The starting design is a 92-residue minibinder that lays its second and third helices across strands and neighbouring loops of a bacterial deoxyuridine 5'-triphosphate nucleotidohydrolase. Every structure here is computed, and every statement about binding comes from a prediction of the interface, not a measurement.

Target sequence: MVSIIKIKFLEKADKIYDLKRATDGSAGFDLVAITKNNILIKPSKSKIINCGISIEMPKNFEAQVRPRSGLALKNMITVLNAPGTIDSDYRGEICVILINHSSKTFIVERGMRIAQIVFLELPPLKLVKVNKLNESERGEGGFGSTGLKKN

Starting design: MNKYVEMLLELRAEVIKSYGEKAEKEALSRTTLELIDGLIEYINEEIPNGTYNEGTDRWILKQFLDWAEREYKKHPERQSVLDKVLELQRRL

The predicted pose of the binder on its target:
């Protein structure tokens, strides 16, 4: 069964979003800048960028804002709110907080892909205190329980 | 005054109190102050831009405070800043 995430578009963002996963098998969907004007982020400065969407999720879901690796590696831009948790009861606009760590001004243009959103189902679970854990192949080693000197 | 702007100003004051003259010189405090000032600017521009939404402001502040908590946990010498962050998180 497919879970339904409802998306409300703001500022004509429906004309820009295509609502597809970034790549086959990727966990995330692109978040794009929905700005009225270009936003300049000078070196060492930050800006809040509106993404032009709000969402409604089933109560057993959360969403997370995540960075895009190309933005960080190529432009030295940090997404401050990553992981940016979105609870199932949040109905406000999704925003991204960007920090420019480079020595050059970064320009955010309308339609630029600036982050991604990932949707996660929250399973019901219960934590139970125990004094002892069952053995596993790895055991208590954590670092490789074999690998001592060999003749 | 906007509730969230008041909360940001409280944290701003605590950062300045903790760092003193170093507040604009050290990377973490400088970044914190610039984020605070940027968030206040964003919130104050919402009405003239027609984008006011209290839920969005609360969520953005939560994102910032979660970041601040993670960063200031790394700095036990700045416990008073962390304490203020934790207080503000409870007040959201």
């Amino acid at each position: 069964m497919v879970s339904i995430i409802k998306i409300k578009f703001l500022e004509k963002a429906d004309k820009i979003y295509d609502l597809k996963r970034a790549t086959d098998g990727s966990a995330g969907f692109d978040l794009v800048a929905i700005t009225k004007n270009n936003i300049l982020i000078k070196p060492s400065k930050s800006k809040i960028i509106n993404c032009g969407i709000s969402i409604e999720m089933p109560k057993n879901f959360e969403a997370q804002v995540r960075p895009r690796s190309g933005l960080a590696l190529k432009n030295m831009i940090t997404v401050l709110n990553a992981p940016g948790t979105i609870d199932s009861d949040y109905r406000g606009e999704i925003c991204v907080i960007l920090i420019n760590h480079s020595s050059k001004t970064f320009i955010v243009e309308r339609g630029m892909r600036i982050a991604q959103i990932v949707f996660l189902e929250l399973p019901p679970l219960k934590l139970v205190k125990v004094n002892k854990l069952n053995e596993s192949e790895r055991g208590e080693g954590g670092f490789g329980s074999t690998g001592l000197k060999k003749n | 005054m906007n509730k969230y702007v008041e909360m940001l100003l409280e944290l701003r004051a605590e950062v300045i109190k903790s760092y003193g003259e170093k507040a604009e010189k050290e990377a973490l405090s400088r970044t914190t102050l610039e984020l605070i000032d940027g968030l206040i600017e964003y919130i104050n521009e919402e009405i003239p831009n027609g984008t006011y939404n209290e839920g969005t402001d609360r969520w953005i502040l939560k994102q910032f405070l979660d970041w601040a908590e993670r960063e200031y946990k790394k700095h036990p010498e700045r416990q008073s800043v962390l304490d203020k962050v934790l207080e503000l998180q409870r007040r959201l």

Along binder helix 2, E34 forms a salt bridge with target K45, L35 meets target L80, and L39 and Y42 cover target I48. Binder Y42 also hydrogen bonds to target N50, and binder N49 makes a backbone hydrogen bond to target K36. From helix 3, T56, W59 and Q63 hydrogen bond to the target backbone, while W59, I60 and W67 supply nonpolar contact.

The first variant, Y42->T, has far lower predicted affinity than the start. The tyrosine on helix 2 lies against target I48 and N50 and hydrogen bonds to the latter. With threonine, the binder can no longer be placed reliably. Threonine keeps a hydroxyl but probably lacks the reach and broad face to cover this strand.

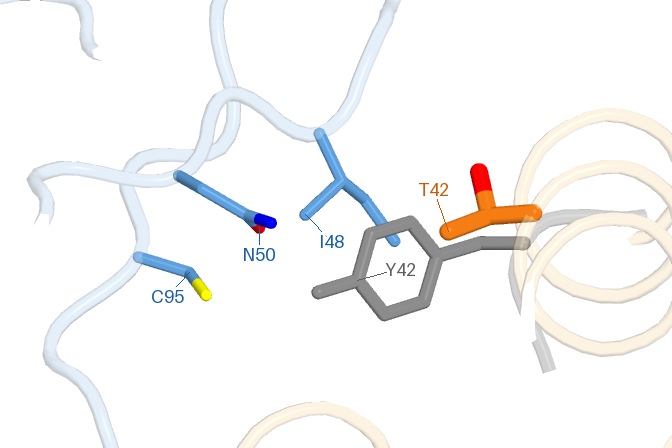
Y42->T beside target I48, N50 and C95, with the old side chain gray, the new one orange and target residues blue, as in all the close-ups. These views use one predicted model apiece and draw its polar contacts as dashes; the text follows the consensus of the predictions, so the two can differ.

With W59->V on helix 3, predicted affinity falls steeply. The tryptophan spans target V65, I86, Y90, I94 and C95 and hydrogen bonds to the backbone of target T85. The variant has no dependable bound arrangement, plausibly because valine offers neither the wide ring system nor a side-chain hydrogen bond donor.

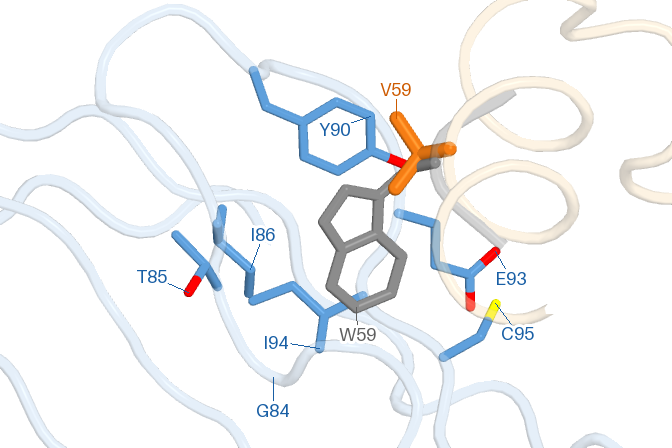
W59->V among target residues including T85, I86, Y90 and C95.

F64->N, also on helix 3, is a much poorer predicted binder. The phenylalanine only grazes target L80, yet replacing it leaves the docking uncertain. So little contact does not explain the loss. The ring may support the binder's own helix packing in a way that a small polar amide cannot.

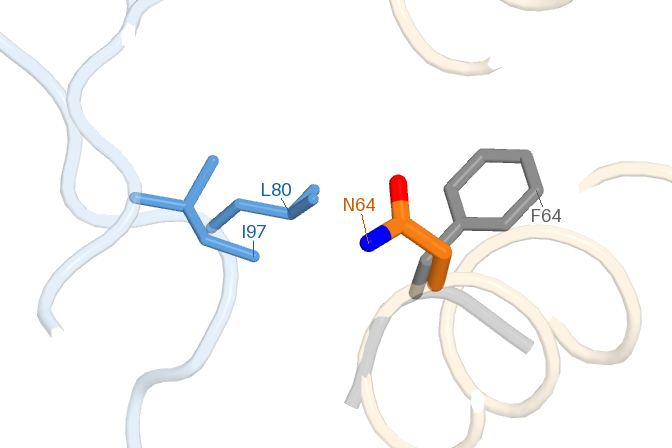
F64->N with target L80 and I97.

Q63->N leaves predicted affinity about level. Glutamine reaches from helix 3 to target N81 and G84 and hydrogen bonds to the backbone of target T85. Asparagine, one methylene shorter, retains only the N81 contact. That hydrogen bond therefore looks dispensable in this setting, and the starting design remains the incumbent.

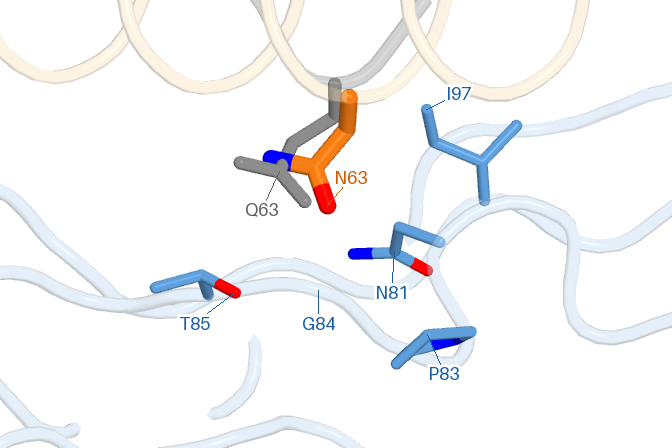
Q63->N near target N81, G84 and T85.

Predicted affinity is far lower for T56->S. The helix 3 threonine hydrogen bonds to the backbone of E93 in a target loop, whereas the serine variant yields no trustworthy placement. Serine could in principle make the same bond, so the missing methyl group may matter for orienting the hydroxyl or for local packing.

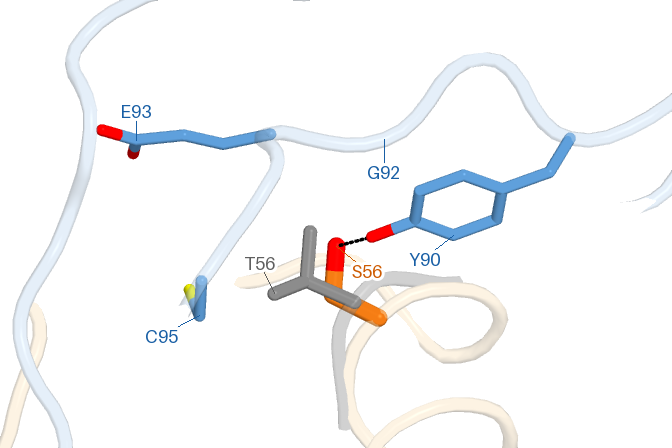
T56->S with target Y90, G92, E93 and C95.

The pair Y42->Q + Q63->L makes a far poorer predicted binder. It removes the aromatic ring over target I48 and N50 along with the amide that bonds to target T85, and the resulting complex is too uncertain to read. The effects cannot be separated, although the earlier threonine variant suggests that losing binder Y42 could be enough.

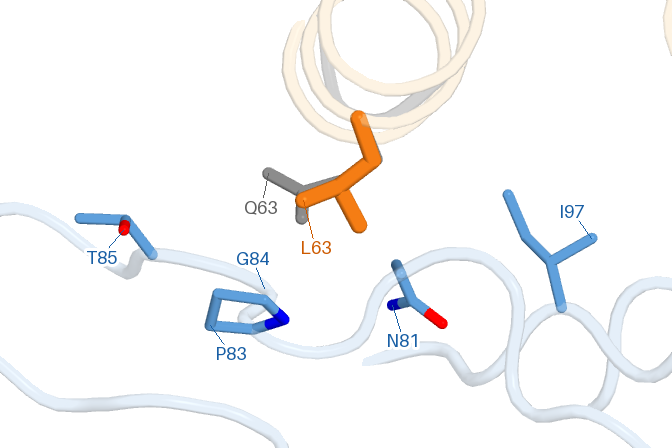
Q63->L, with the variant overlaid on the earlier design's pose, near target N81, G84 and T85.

With L35->V on helix 2, predicted affinity rises sharply. Leucine and valine both rest against target L80, so the contacts alone do not account for the gain. One possibility is that the shorter side chain keeps the patch nonpolar while letting the helix seat more comfortably. This variant becomes the incumbent, and V35 is carried forward.

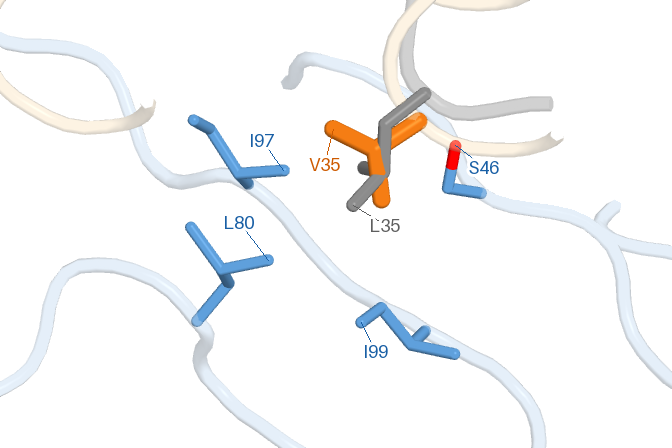
L35->V with target S46, L80, I97 and I99.

Against this new incumbent, G38->F has much lower predicted affinity. The helix 2 glycine hardly reaches target I48, while phenylalanine presses against target S46, K47 and I48, and binder F64 settles onto target L80. However, binder Y42 loses its packing and hydrogen bond with target N50, and binder T56 loses its bond to target E93. The ring seems to act as a wedge, gaining local contact while displacing the binder elsewhere.

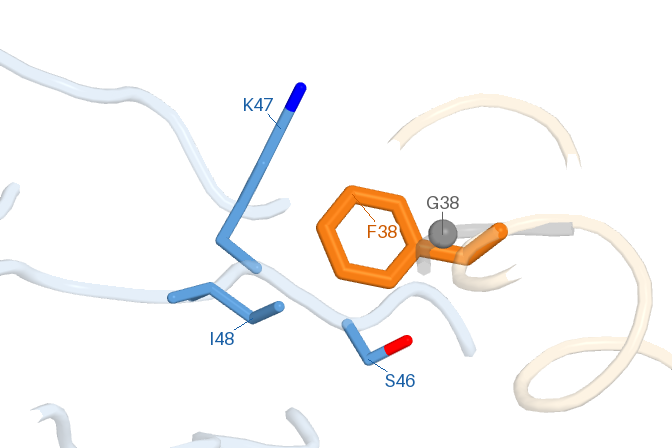
G38->F alongside target S46, K47 and I48.

G55->A + I60->L, both on helix 3, gives a better predicted binder. Alanine stays at the margin, brushing target G92 as well as the Y90 that glycine skims. Leucine keeps the isoleucine's contacts with target I48 and C95 and extends to target I97. Fuller coverage of this nonpolar patch may help, as may the greater helix propensity of both new residues, but neither change is tested alone. Both enter the incumbent.

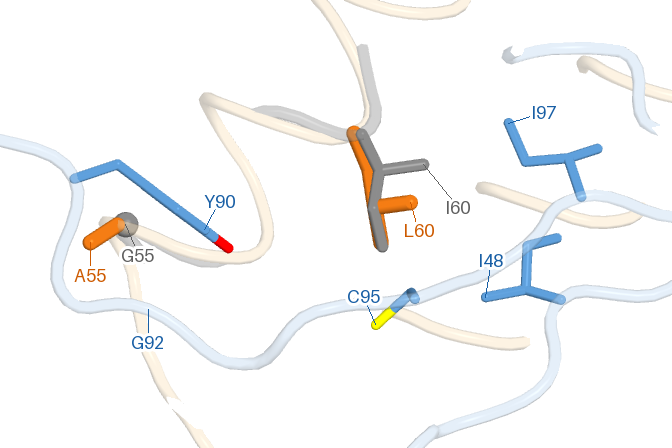
G55->A + I60->L with target I48, Y90, G92, C95 and I97.

For P48->A, predicted affinity is essentially unchanged. Neither proline nor alanine at this helix 2 position keeps a consistent contact with the target. Any added backbone freedom appears to matter little to the interface, and the incumbent keeps its proline.

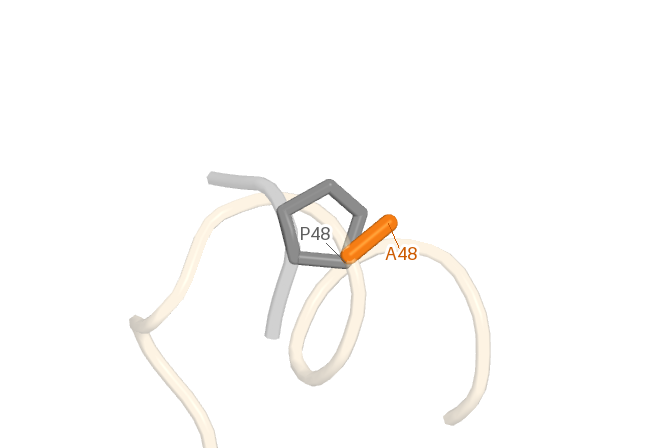
P48->A on the binder, with no target residue near enough to draw.

Predicted affinity falls a long way with V35->F + F64->M. At binder position 35, phenylalanine adds target I97 to the existing L80 contact, while methionine at 64 gives up the light touch on L80. Elsewhere, binder T31 meets target L80, and binder T56 and Q63 gain hydrogen bonds to target Y90 and N81, respectively. These additions do not explain the fall. Excess bulk at 35 and loss of the ring at 64 would each fit the earlier variants, and the pair cannot distinguish them.

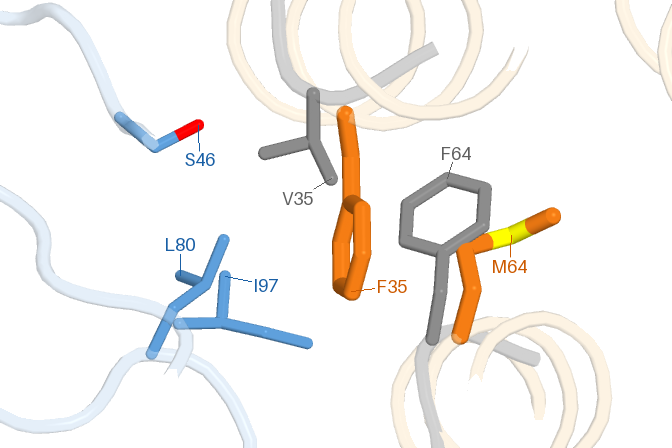
V35->F + F64->M near target S46, L80 and I97.

E34->A has higher predicted affinity than the incumbent. On helix 2, the glutamate both lies against target K45 and forms a salt bridge with it; alanine keeps the contact without the charge pair. An exposed salt bridge can return little after the cost of shedding water and ordering long side chains, and alanine suits a helix, which may explain the result. A34 is carried forward.

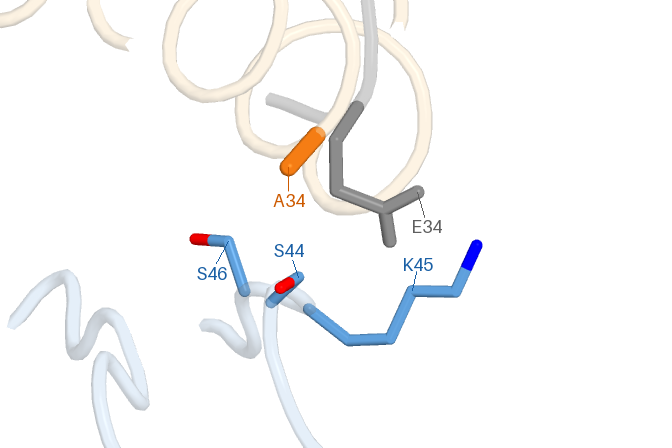
E34->A beside target S44, K45 and S46.

After L39->I, predicted affinity holds roughly steady. Either isomer covers target I48 from helix 2. Binder T56 picks up a hydrogen bond to target Y90, while binder L60 slips away from target C95. These shifts may offset one another or simply count for little, and L39 stays.

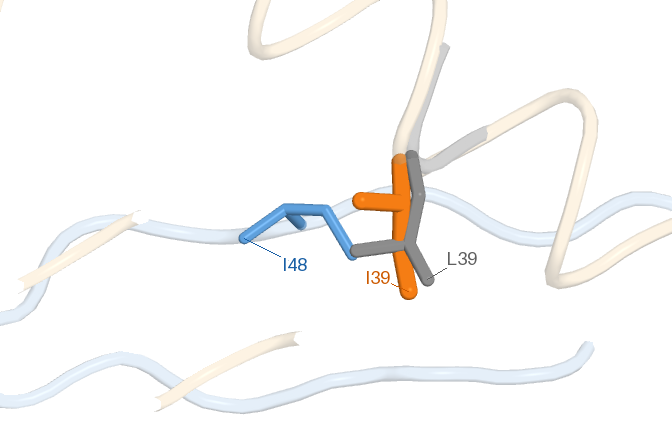
L39->I next to target I48.

E41->Q is about as good a predicted binder as the incumbent. The salt bridge from helix 2 to target K47 becomes a hydrogen bond to the same lysine. A neutral polar partner of similar length apparently serves as well as a charged one. The change is not adopted.

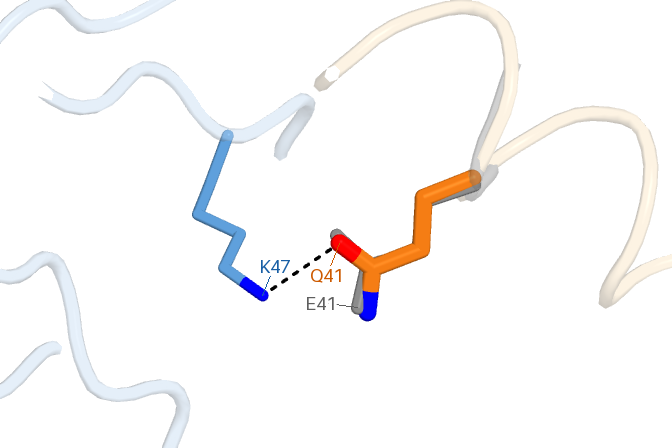
E41->Q with target K47.

Predicted affinity is lower with W59->L + W67->F, both on helix 3. Leucine at 59 still touches target Y90 but loses target I86 and C95 and the hydrogen bond to the T85 backbone. Phenylalanine at 67 preserves the contact with target L80. New hydrogen bonds from binder T56 to target Y90 and binder Q63 to target N81 do not make up the difference. The lost contacts and the earlier valine variant point toward position 59, though a cost at 67 cannot be excluded.

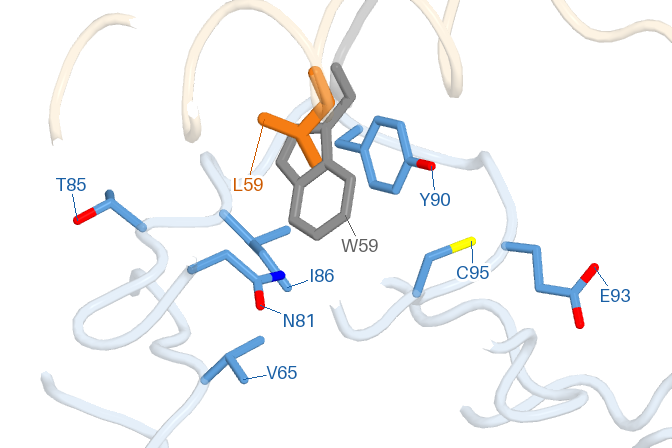
W59->L among target residues including T85, I86, Y90 and C95.

With F64->R, predicted affinity falls heavily. The incumbent's phenylalanine is only in glancing contact with target L80, and the arginine variant finds no convincing position on the target. As with asparagine, the interface contacts offer no explanation. A charged group may be disrupting nonpolar packing within the binder.

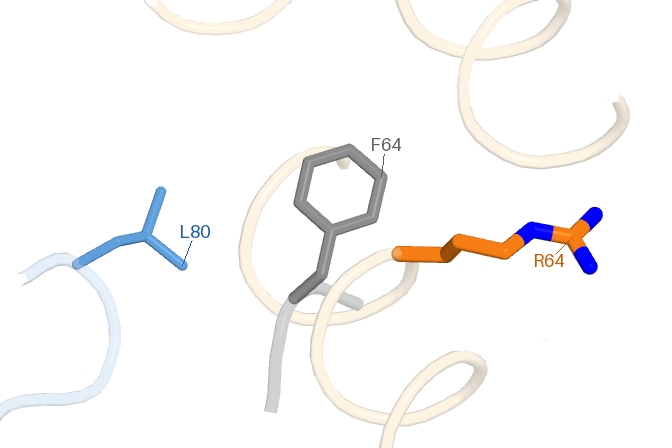
F64->R near target L80, with the variant superimposed on the earlier design's pose.

G38->D is a poorer predicted binder. Where glycine just skirts target S46 and I48, aspartate contacts target S46 and K47, forms a salt bridge with K47 and hydrogen bonds to the I48 backbone. Meanwhile binder V35 loses the contact it has with target I99 in the incumbent. As with phenylalanine, a side chain here seems to disturb how the binder sits, although aspartate's smaller size and polar partners may soften the penalty.

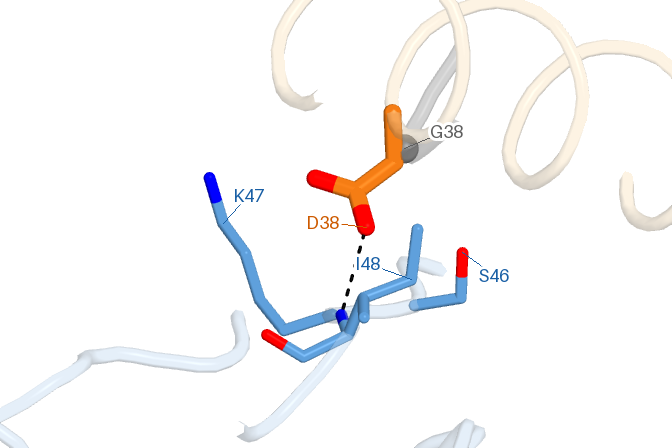
G38->D alongside target S46, K47 and I48.

The best design of the series carries E34->A + L35->V + G55->A + I60->L. Its predicted affinity is far higher than that of the start, and its interface is modelled with confidence.

Final design: MNKYVEMLLELRAEVIKSYGEKAEKEALSRTTLAVIDGLIEYINEEIPNGTYNEATDRWLLKQFLDWAEREYKKHPERQSVLDKVLELQRRL

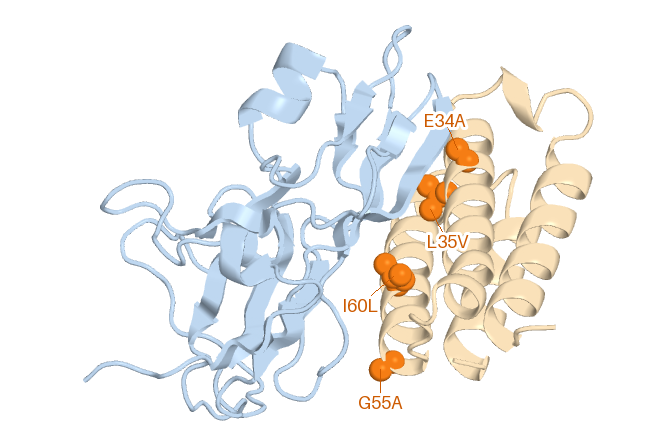
The whole final complex, with the target pale blue, the binder pale orange and the side chains that differ from the start as orange spheres.

The predictions favor a binder that covers this target's nonpolar strand surface with aromatic anchors able to hydrogen bond. Binder Y42 serves target I48 and N50, and binder W59 serves target I86, Y90, C95 and the T85 backbone. Threonine at binder position 56, bonded to the target E93 backbone, is strongly preferred to serine. Around these, moderate aliphatic side chains suit the surface: valine at 35 against target L80 and I99, leucine or isoleucine at 39 over target I48, and leucine at 60 across target I48, C95 and I97, this last tested only together with alanine at 55. Binder W67 also covers target L80, though its contribution is never isolated.

The other polar positions tested on the binder are less demanding: alanine is favored over glutamate at 34, glutamate or glutamine serves at 41, and either amide serves at 63. The predictions argue against shrinking Y42 or W59, against polar or charged replacements for F64 despite its slight target contact, and probably against bulk at 35. They also favor keeping glycine at binder position 38, where both larger residues tried gain contacts nearby at the expense of others across the interface.